A phenylalanine, set in a helix among leucines and an isoleucine, is the most distinctive residue of this site on the Hflx-type G domain of the GTPase HflX from Treponema denticola. A second helix adds valines and another leucine, and both carry charged residues as well.

The target sequence is: KIGAIVGYTNAGKSSLLKKLSGAEVFTEDKLFATLDAETRKVFLQTGEKNIQILLTDTVGFVSNLPHQLIDAFRSTLEEAALADFLIIVCDAAHPAMPECLEVTKKVLDELSCSDKPSIIAINKMDDIFDEAQLLNLKERYPEAVEISVTTGQGLEGLKKKITDIIIFDK

The starting design, a 69-residue minibinder with three helices, is: PSPVQTIEMIMETDEFKEAIKVMKKLMKTVRQGRDNEYDSKKFQRLMARRERLYKELGKYFNLIQKKYQ

Backbone model:
Amino acid sequence: KIGAIVGYTNAGKSSLLKKLSGAEVFTEDKLFATLDAETRKVFLQTGEKNIQILLTDTVGFVSNLPHQLIDAFRSTLEEAALADFLIIVCDAAHPAMPECLEVTKKVLDELSCSDKPSIIAINKMDDIFDEAQLLNLKERYPEAVEISVTTGQGLEGLKKKITDIIIFDK
Amino acid sequence: PSPVQTIEMIMETDEFKEAIKVMKKLMKTVRQGRDNEYDSKKFQRLMARRERLYKELGKYFNLIQKKYQ
Repeated sequence: KIGAIVGYTNAGKSSLLKKLSGAEVFTEDKLFATLDAETRKVFLQTGEKNIQILLTDTVGFVSNLPHQLIDAFRSTLEEAALADFLIIVCDAAHPAMPECLEVTKKVLDELSCSDKPSIIAINKMDDIFDEAQLLNLKERYPEAVEISVTTGQGLEGLKKKITDIIIFDK
Repeated sequence: PSPVQTIEMIMETDEFKEAIKVMKKLMKTVRQGRDNEYDSKKFQRLMARRERLYKELGKYFNLIQKKYQ
């Protein structure tokens, strides 16, 4: 199974990939690779099973320069289209996070209306100091996994959701 | 316009809609490649088709890039 970590710049995608994968870097796979993506092996253990997946870090698609935006958007679309499941990483503290997530959902609807499982991971929860903001995030995104790559908060829950997707897709 | 607004404008273009069609064909081709023996003649044809679809996809994104530079 191949997963893609998608999201805008600085949402924590690279840090999440490193935290989940450890040191092993997957070398080029020409059939499944896209441009400029870093792919790593991730080992997940569920009870009786030890599962290996490939996770790909994608280029963020929010930037201040239009030509960089289009390249990032293209790369994100290519990685999302080819993956078996998605991890959509959002920055909890970023003011445009809801807009970015809605655009990502619209793109995903165009590409895979029913068949591609996804997990929303709201990162940087350790940077949230406003209790009303915390409650609003929970109410607005009840199925999202709240994480902090820096502290490790929520990462076991994220791994469990990934494992559930892989087991179900048998 | 903001980066999010720019993405929304791109999504309404004919070039983006064609790119989505190519991506769906690419998804099917990649899945078919996974079902075949490595180095078979069918696998080789699927790899060639994948390469053609990547080139076609690039065409539409290059058109989008020119429009929004």

Every structure and effect described here comes from prediction, not measurement. Each mutant is made from and ranked against the parent, meaning the best design so far, and its mutations are carried forward only if it ranks higher.

With tryptophan in place of Phe16 and methionine in place of Gly33, both in the binder's second helix, predicted binding to the target improves. The starting design cannot be placed reliably on the target, but this mutant can. Trp16 lies against target Phe73 and Val107 and hydrogen bonds to Glu110, while Met33 rests on target Leu31. An indole offers both a broad nonpolar face and an NH donor that phenylalanine lacks, which plausibly suits this mixed patch. The mutations share the credit, and both enter the parent.

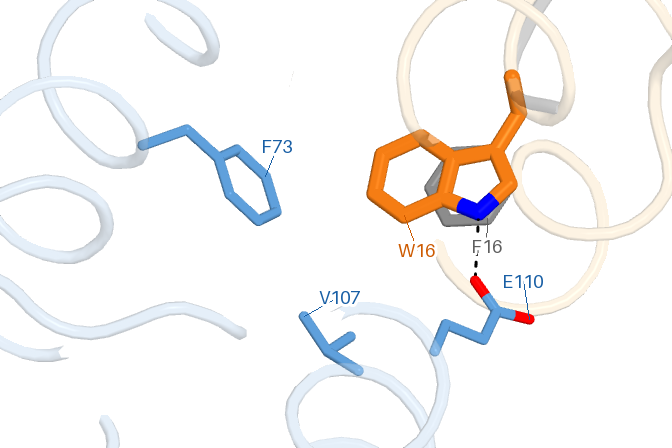
Tryptophan in place of Phe16 beside target Phe73, Val107 and Glu110, with the old binder laid onto the new pose, the old side chain gray, the new one orange and target residues blue. Each close-up shows one of several predicted models, with close polar atoms joined by dashes; only those that persist from model to model count as bonds in the text.

For lysine in place of Pro3, glutamate in place of Tyr38 and valine in place of Gln65, the computed binding verdict is steady. Position 3, in the first helix, only grazes the target either way. Loop residue 38 gives up its contact with target Lys30, and Val65, in the third helix, covers target Pro66 and His67 as glutamine did. These contacts seem peripheral, and the parent stays.

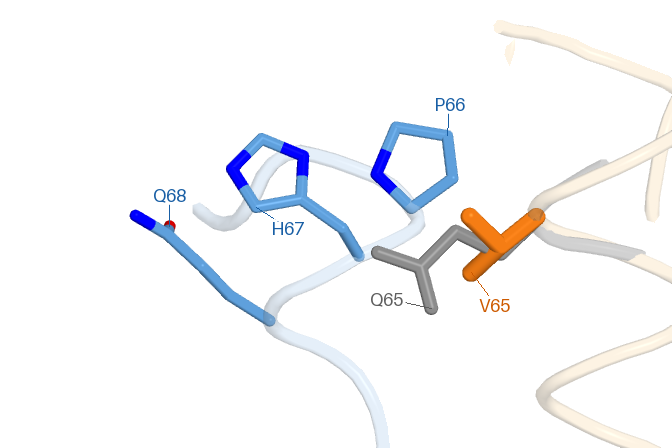
Valine in place of Gln65, with target Pro66, His67 and Gln68.

The binder bearing lysine in place of Glu37 is predicted to slightly outperform the parent. The loop glutamate had no stable partner, whereas lysine lies against target Leu31, and binder Val30 and Met33 shift onto target Phe32. Removing a negative charge near target Asp29 may also help. Lys37 is carried forward.

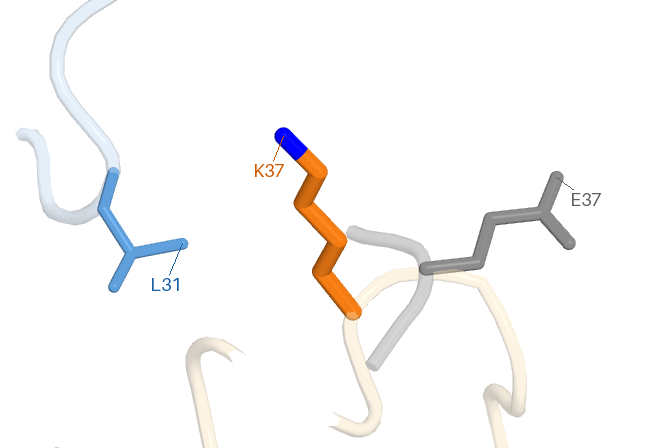
Lysine in place of Glu37, with target Leu31.

With isoleucine in place of Met23, modelled binding is impaired. Both side chains reach from the second helix to target Phe73, Leu77 and Leu111, but the neighbours change: binder Ile20 and Lys24 lose target Leu111, and binder Leu26 loses target Leu77. Isoleucine branches close to the backbone and may seat the helix less well than flexible methionine. New contacts along the first helix do not compensate.

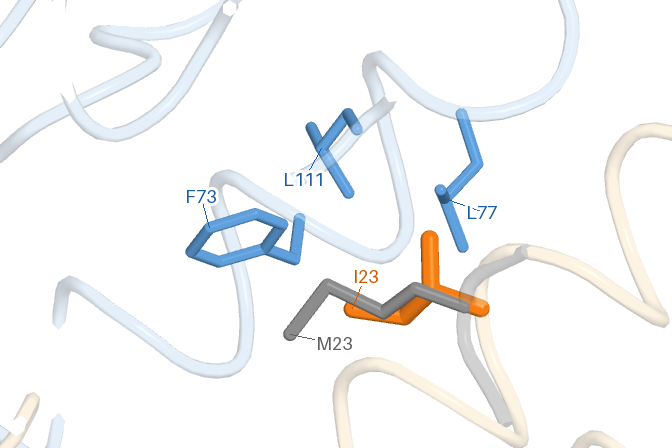
Isoleucine in place of Met23, with target Phe73, Leu77 and Leu111.

The verdict on phenylalanine in place of Pro3 and leucine in place of Arg50 is that predicted binding worsens. The complex no longer has a dependable arrangement. Pro3 hardly met the target, but Arg50, in the third helix, formed a salt bridge with target Glu78 that leucine cannot make. That loss is the likelier cause, though the mutations are not tested apart.

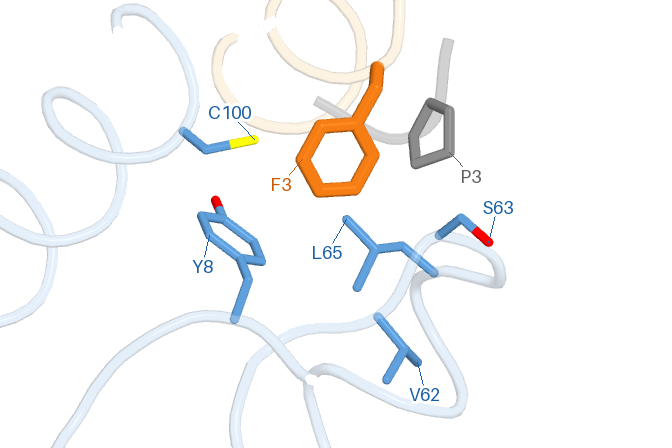
Phenylalanine in place of Pro3, with target Tyr8, Val62, Ser63 and Leu65.

A binder with arginine in place of Met23 and isoleucine in place of Arg31 is expected to underperform the parent. Its position on the target is uncertain. Arg23 would bring a charge among target Phe73, Leu77 and Leu111, which is probably costly, although replacing Arg31, which leaned on target Ala81, could contribute.

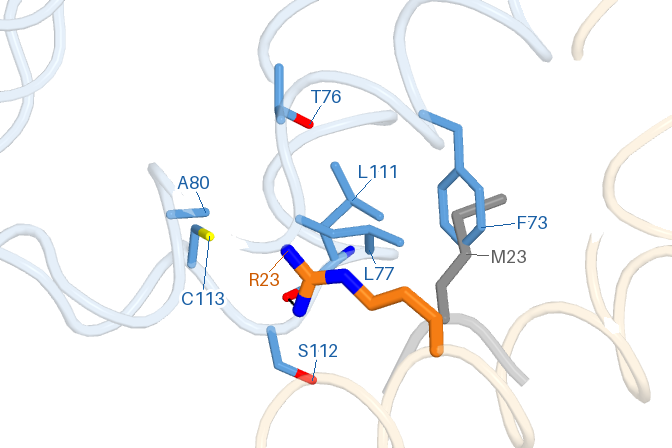
Arginine in place of Met23, with target Phe73, Leu77, Ala80 and Leu111.

With asparagine in place of both Met23 and Lys24, and histidine in place of Gln65, computed binding is severely impaired. No reliable docking emerges. In the parent, Met23 fills the nonpolar patch, Lys24 lies on target Leu111 and hydrogen bonds to the backbone of Glu110, and Gln65 touches target His67. Asparagine is short, polar and a poor helix former, so two in succession may undermine both the contacts and the helix.

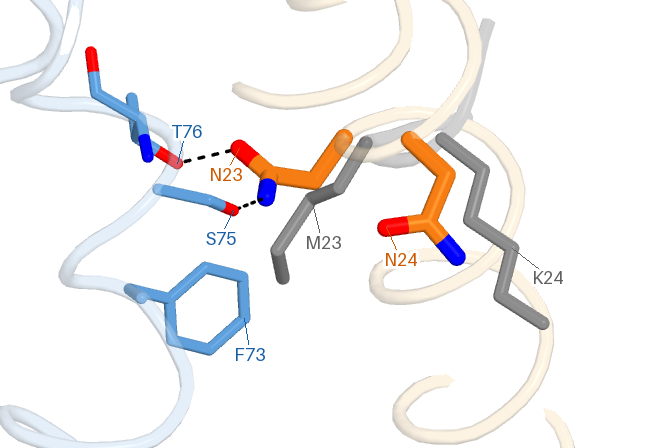
Asparagine in place of Met23 and Lys24, with target Phe73, Ser75 and Thr76 and the old binder laid onto the new pose.

For methionine in place of Arg31, tyrosine in place of Arg50 and asparagine in place of Phe61, the verdict is weaker predicted binding. The geometry is too uncertain to read new contacts. The mutant gives up the salt bridge to target Glu78, along with the third-helix ring that covered target Leu69, Ile70 and Phe73. Either loss could matter, as could the change beside target Ala81.

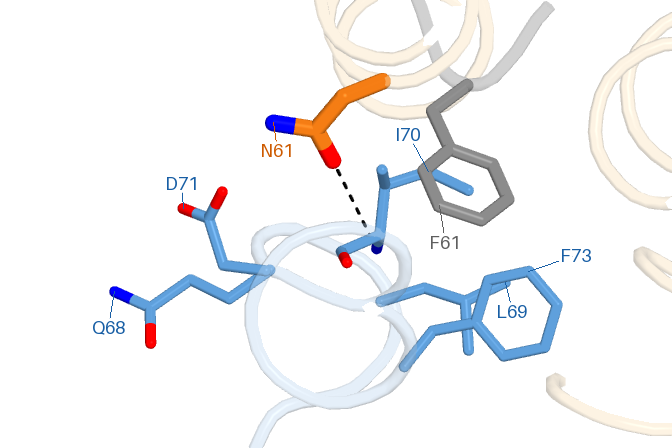
Asparagine in place of Phe61, with target Leu69, Ile70 and Phe73.

The mutant bearing methionine in place of Lys37 and tryptophan in place of Phe61 performs like the parent in the prediction. Trp61 keeps target Ile70 and Phe73 and trades Leu69 for Arg74, suggesting room for a larger aromatic ring. Met37 leaves target Leu31 and only brushes Asp29 and Lys30. Neither mutation is kept.

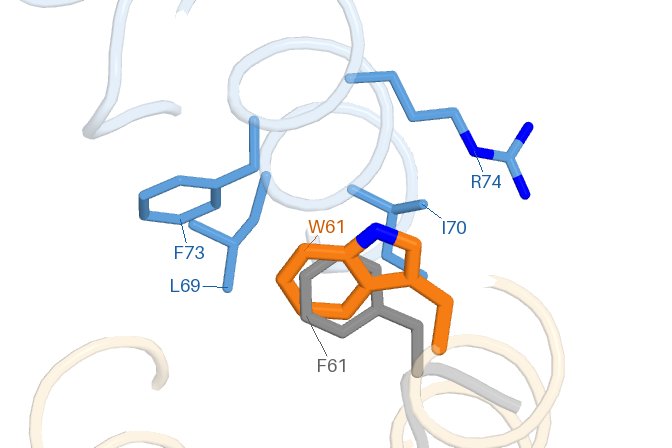
Tryptophan in place of Phe61, with target Leu69, Ile70, Phe73 and Arg74.

With tyrosine in place of Leu26 and isoleucine in place of Asn62, binding is predicted to be impaired. Tyr26 still meets target Leu77 and adds packing and a hydrogen bond with Glu78, while position 62 stays at the fringe of target Ile70. Elsewhere, binder Trp16, Val30 and Lys37 lose contacts. The bulkier ring may displace the second helix, so an extra hydrogen bond need not be a net gain.

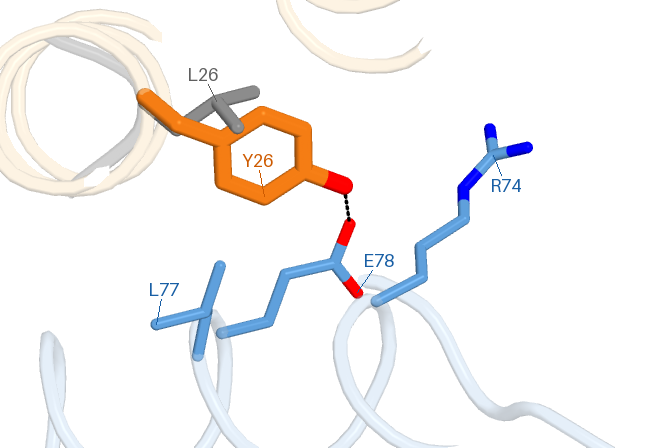
Tyrosine in place of Leu26, with target Arg74, Leu77 and Glu78.

The verdict on isoleucine in place of Trp16 and methionine in place of Arg34 is much worse modelled binding. The binder finds no convincing placement. Isoleucine can neither donate a hydrogen bond to target Glu110 nor offer a ring to Phe73, which probably matters. However, Arg34 lay against target Leu31 and Leu82, so both ends of the second helix change at once.

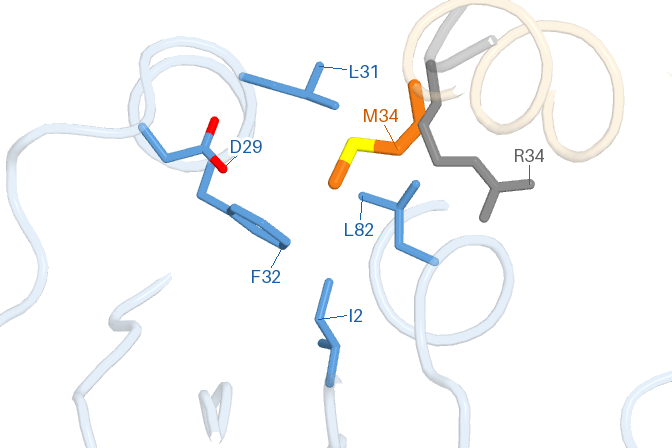
Methionine in place of Arg34, with target Leu31, Phe32 and Leu82.

A binder carrying tryptophan in place of Glu8 and glutamate in place of Trp16 is predicted to fall far below the parent. Its orientation is unresolved. In the parent's arrangement, Glu16 would put a carboxylate beside target Phe73 and the like-charged Glu110, a poor match for both. Tryptophan at position 8, where glutamate touched target Val103, does not make up for this and may do harm of its own.

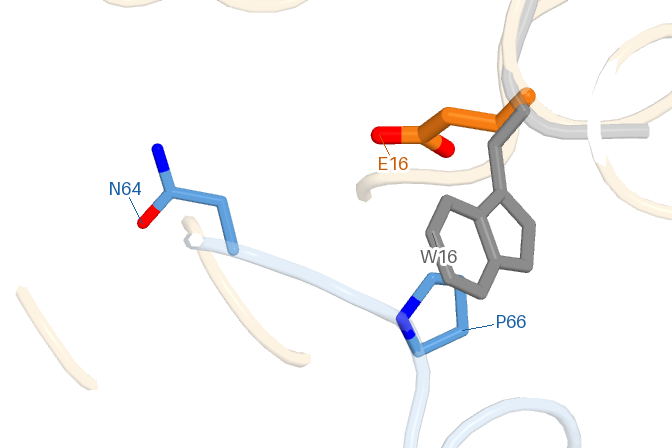
Glutamate in place of Trp16, with target Asn64 and Pro66 and the old binder laid onto the new pose.

With methionine in place of Gly58, computed binding is preserved. The new third-helix side chain settles on target Ile70, which glycine scarcely reached. Binder Ile7 and Ile10 gain contacts while Trp16, Val30 and Arg31 lose some, so the changes may cancel. The parent keeps its glycine.

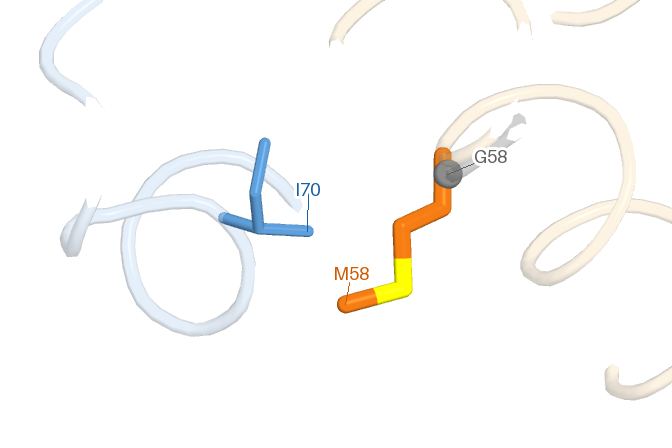
Methionine in place of Gly58, with target Ile70.

For histidine in place of Met11 and leucine in place of Phe61, the verdict is poorer predicted binding. No trustworthy model of the complex results. Met11 stretched from the first helix across target Lys106 and Val107, where a stiffer, more polar histidine may fit badly. Leucine remains hydrophobic but may be too small to span target Leu69, Ile70 and Phe73. The two effects cannot be separated.

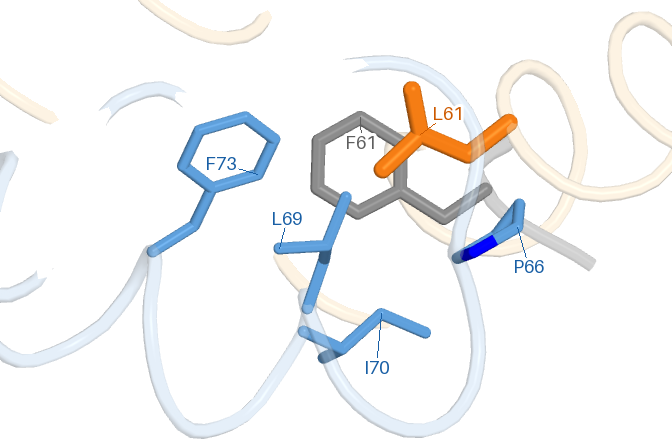
Leucine in place of Phe61, with target Pro66, Leu69, Ile70 and Phe73.

The binder bearing isoleucine in place of Met27 underperforms the parent in the prediction. It retains target Leu77, Ala81 and Leu111 as partners, but binder Trp16 and Met23 lose target Phe73, and binder Lys24 loses target Leu111. As at position 23, one turn away, branching near the backbone seems to disturb how the helix sits.

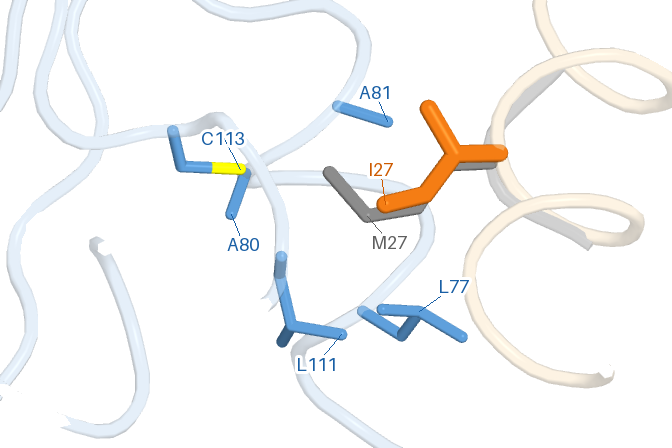
Isoleucine in place of Met27, with target Leu77, Ala81 and Leu111.

With valine in place of Glu8, modelled binding is preserved. The shorter side chain only skims target Val103, while neighbouring binder Ile7 gains packing on target Leu65 and Val103. The glutamate appears dispensable, but the parent is unchanged.

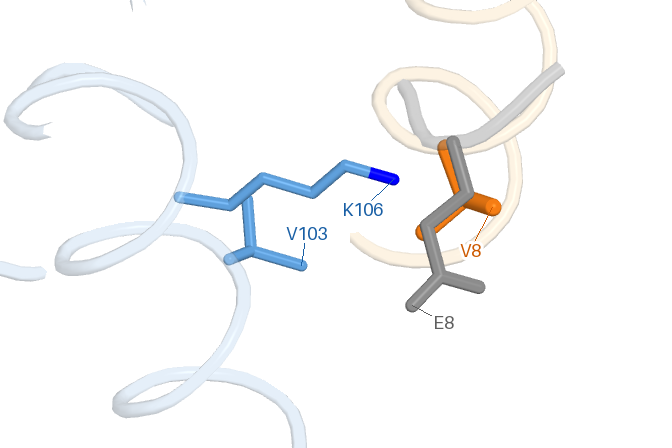
Valine in place of Glu8, with target Val103 and Lys106.

The verdict on phenylalanine in place of Leu26, tyrosine in place of Met27 and arginine in place of Tyr54 is that computed binding worsens. The binder cannot be positioned with confidence. Two rings may crowd the space around target Leu77. In the third helix, Tyr54 lay along target Arg74 and hydrogen bonded to Glu78, and an arginine there could be repelled by the former.

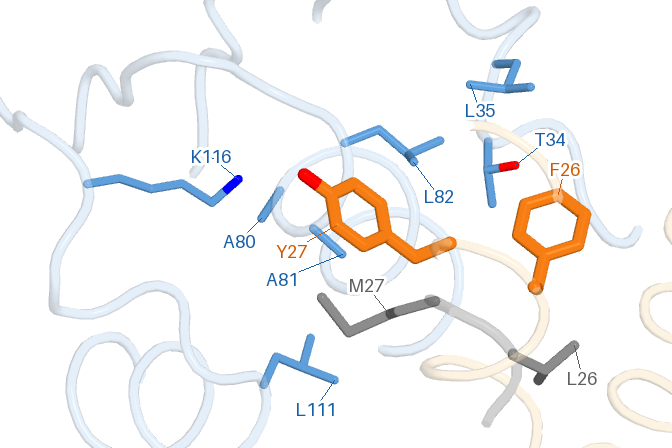
Tyrosine in place of Met27 and phenylalanine in place of Leu26, with target Ala80, Ala81, Leu82 and Leu111.

A binder with methionine in place of Ile7, valine in place of Glu8 and phenylalanine in place of Tyr68 is predicted to outperform the parent by a wide margin. Ile7 only grazed the target, whereas Met7 reaches onto target Leu65 and Val103. Binder Leu57 and Ile64 also close onto target Ile70 and Leu69, respectively. Val8 was neutral alone, and position 68 hardly meets target Pro66 with either ring. The longer Met7 is therefore the likeliest contributor, though it is not tested alone. All three mutations enter the parent.

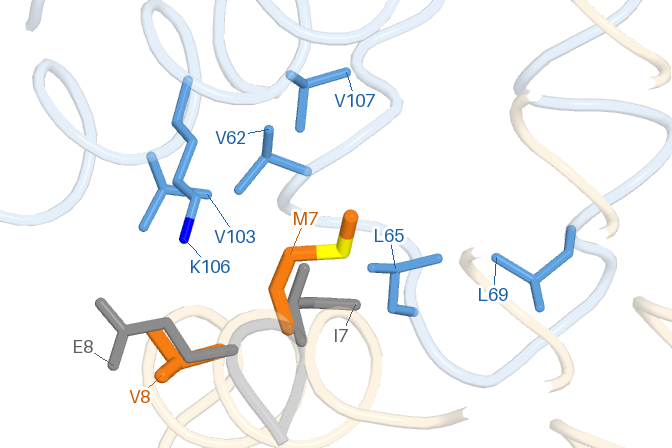
Methionine in place of Ile7 and valine in place of Glu8, with target Leu65, Leu69, Val103 and Lys106.

With isoleucine in place of Leu26, valine in place of Arg31 and glutamate in place of Lys37, predicted binding is preserved. Val31 keeps target Ala81 and removes a positive charge near target Lys116. Against that, Ile26 loosens from target Leu77 and binder Glu51 loses its salt bridge to target Arg74, so gains and losses may balance. Position 37 has no stable partner in either this mutant or its parent, and the parent stands.

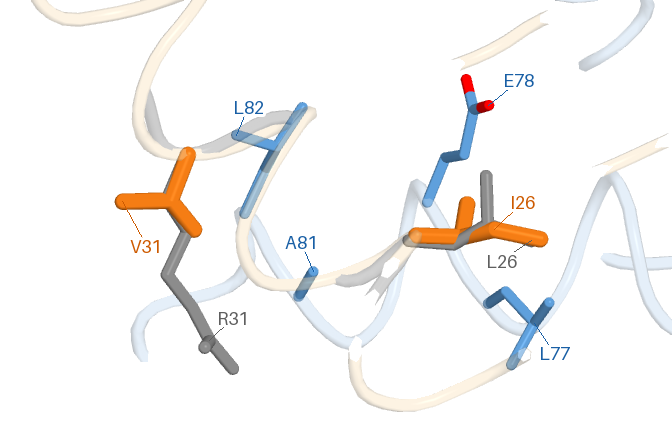
Valine in place of Arg31 and isoleucine in place of Leu26, with target Leu77, Glu78, Ala81 and Leu82.

The best design overall carries Met7, Val8, Trp16, Met33, Lys37 and Phe68. It has a confidently modelled interface and is predicted to bind far better than the start.

Its sequence is: PSPVQTMVMIMETDEWKEAIKVMKKLMKTVRQMRDNKYDSKKFQRLMARRERLYKELGKYFNLIQKKFQ

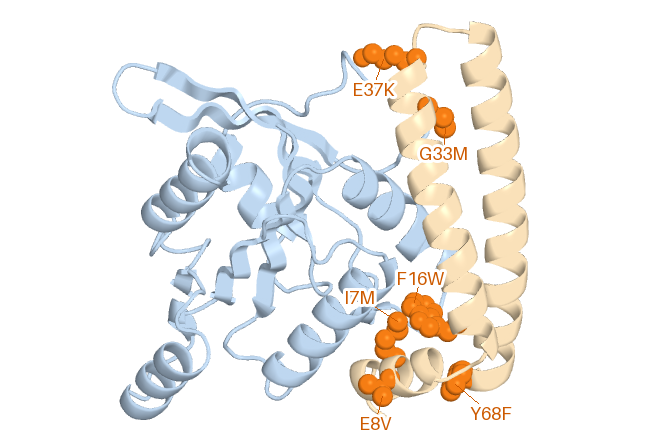
The whole final complex, with the target pale blue, the binder pale orange and side chains that differ from the start as orange spheres.

The predictions favor a binder that covers the nonpolar surface around target Phe73 using all three helices. On the second helix, they favor tryptophan at 16, where it can also hydrogen bond to target Glu110, and flexible methionines at 23 and 27 against target Leu77 and Leu111. On the third, they favor an aromatic ring at 61, with Arg50 and Tyr54 meeting target Glu78. On the first, methionines at 7 and 11 reach target Leu65, Val103 and Val107. Only the preferences at 23 and 27 rest on single mutations, and the others are inferred from combinations. Binder positions 8, 37, 38, 58 and 65 are more forgiving.

The changes to avoid, by these predictions, are isoleucine at 23 or 27, charged or small polar residues in the hydrophobic centre, bulky rings at 26 and 27, smaller side chains at 16 or 61, and loss of the positive charge at 50.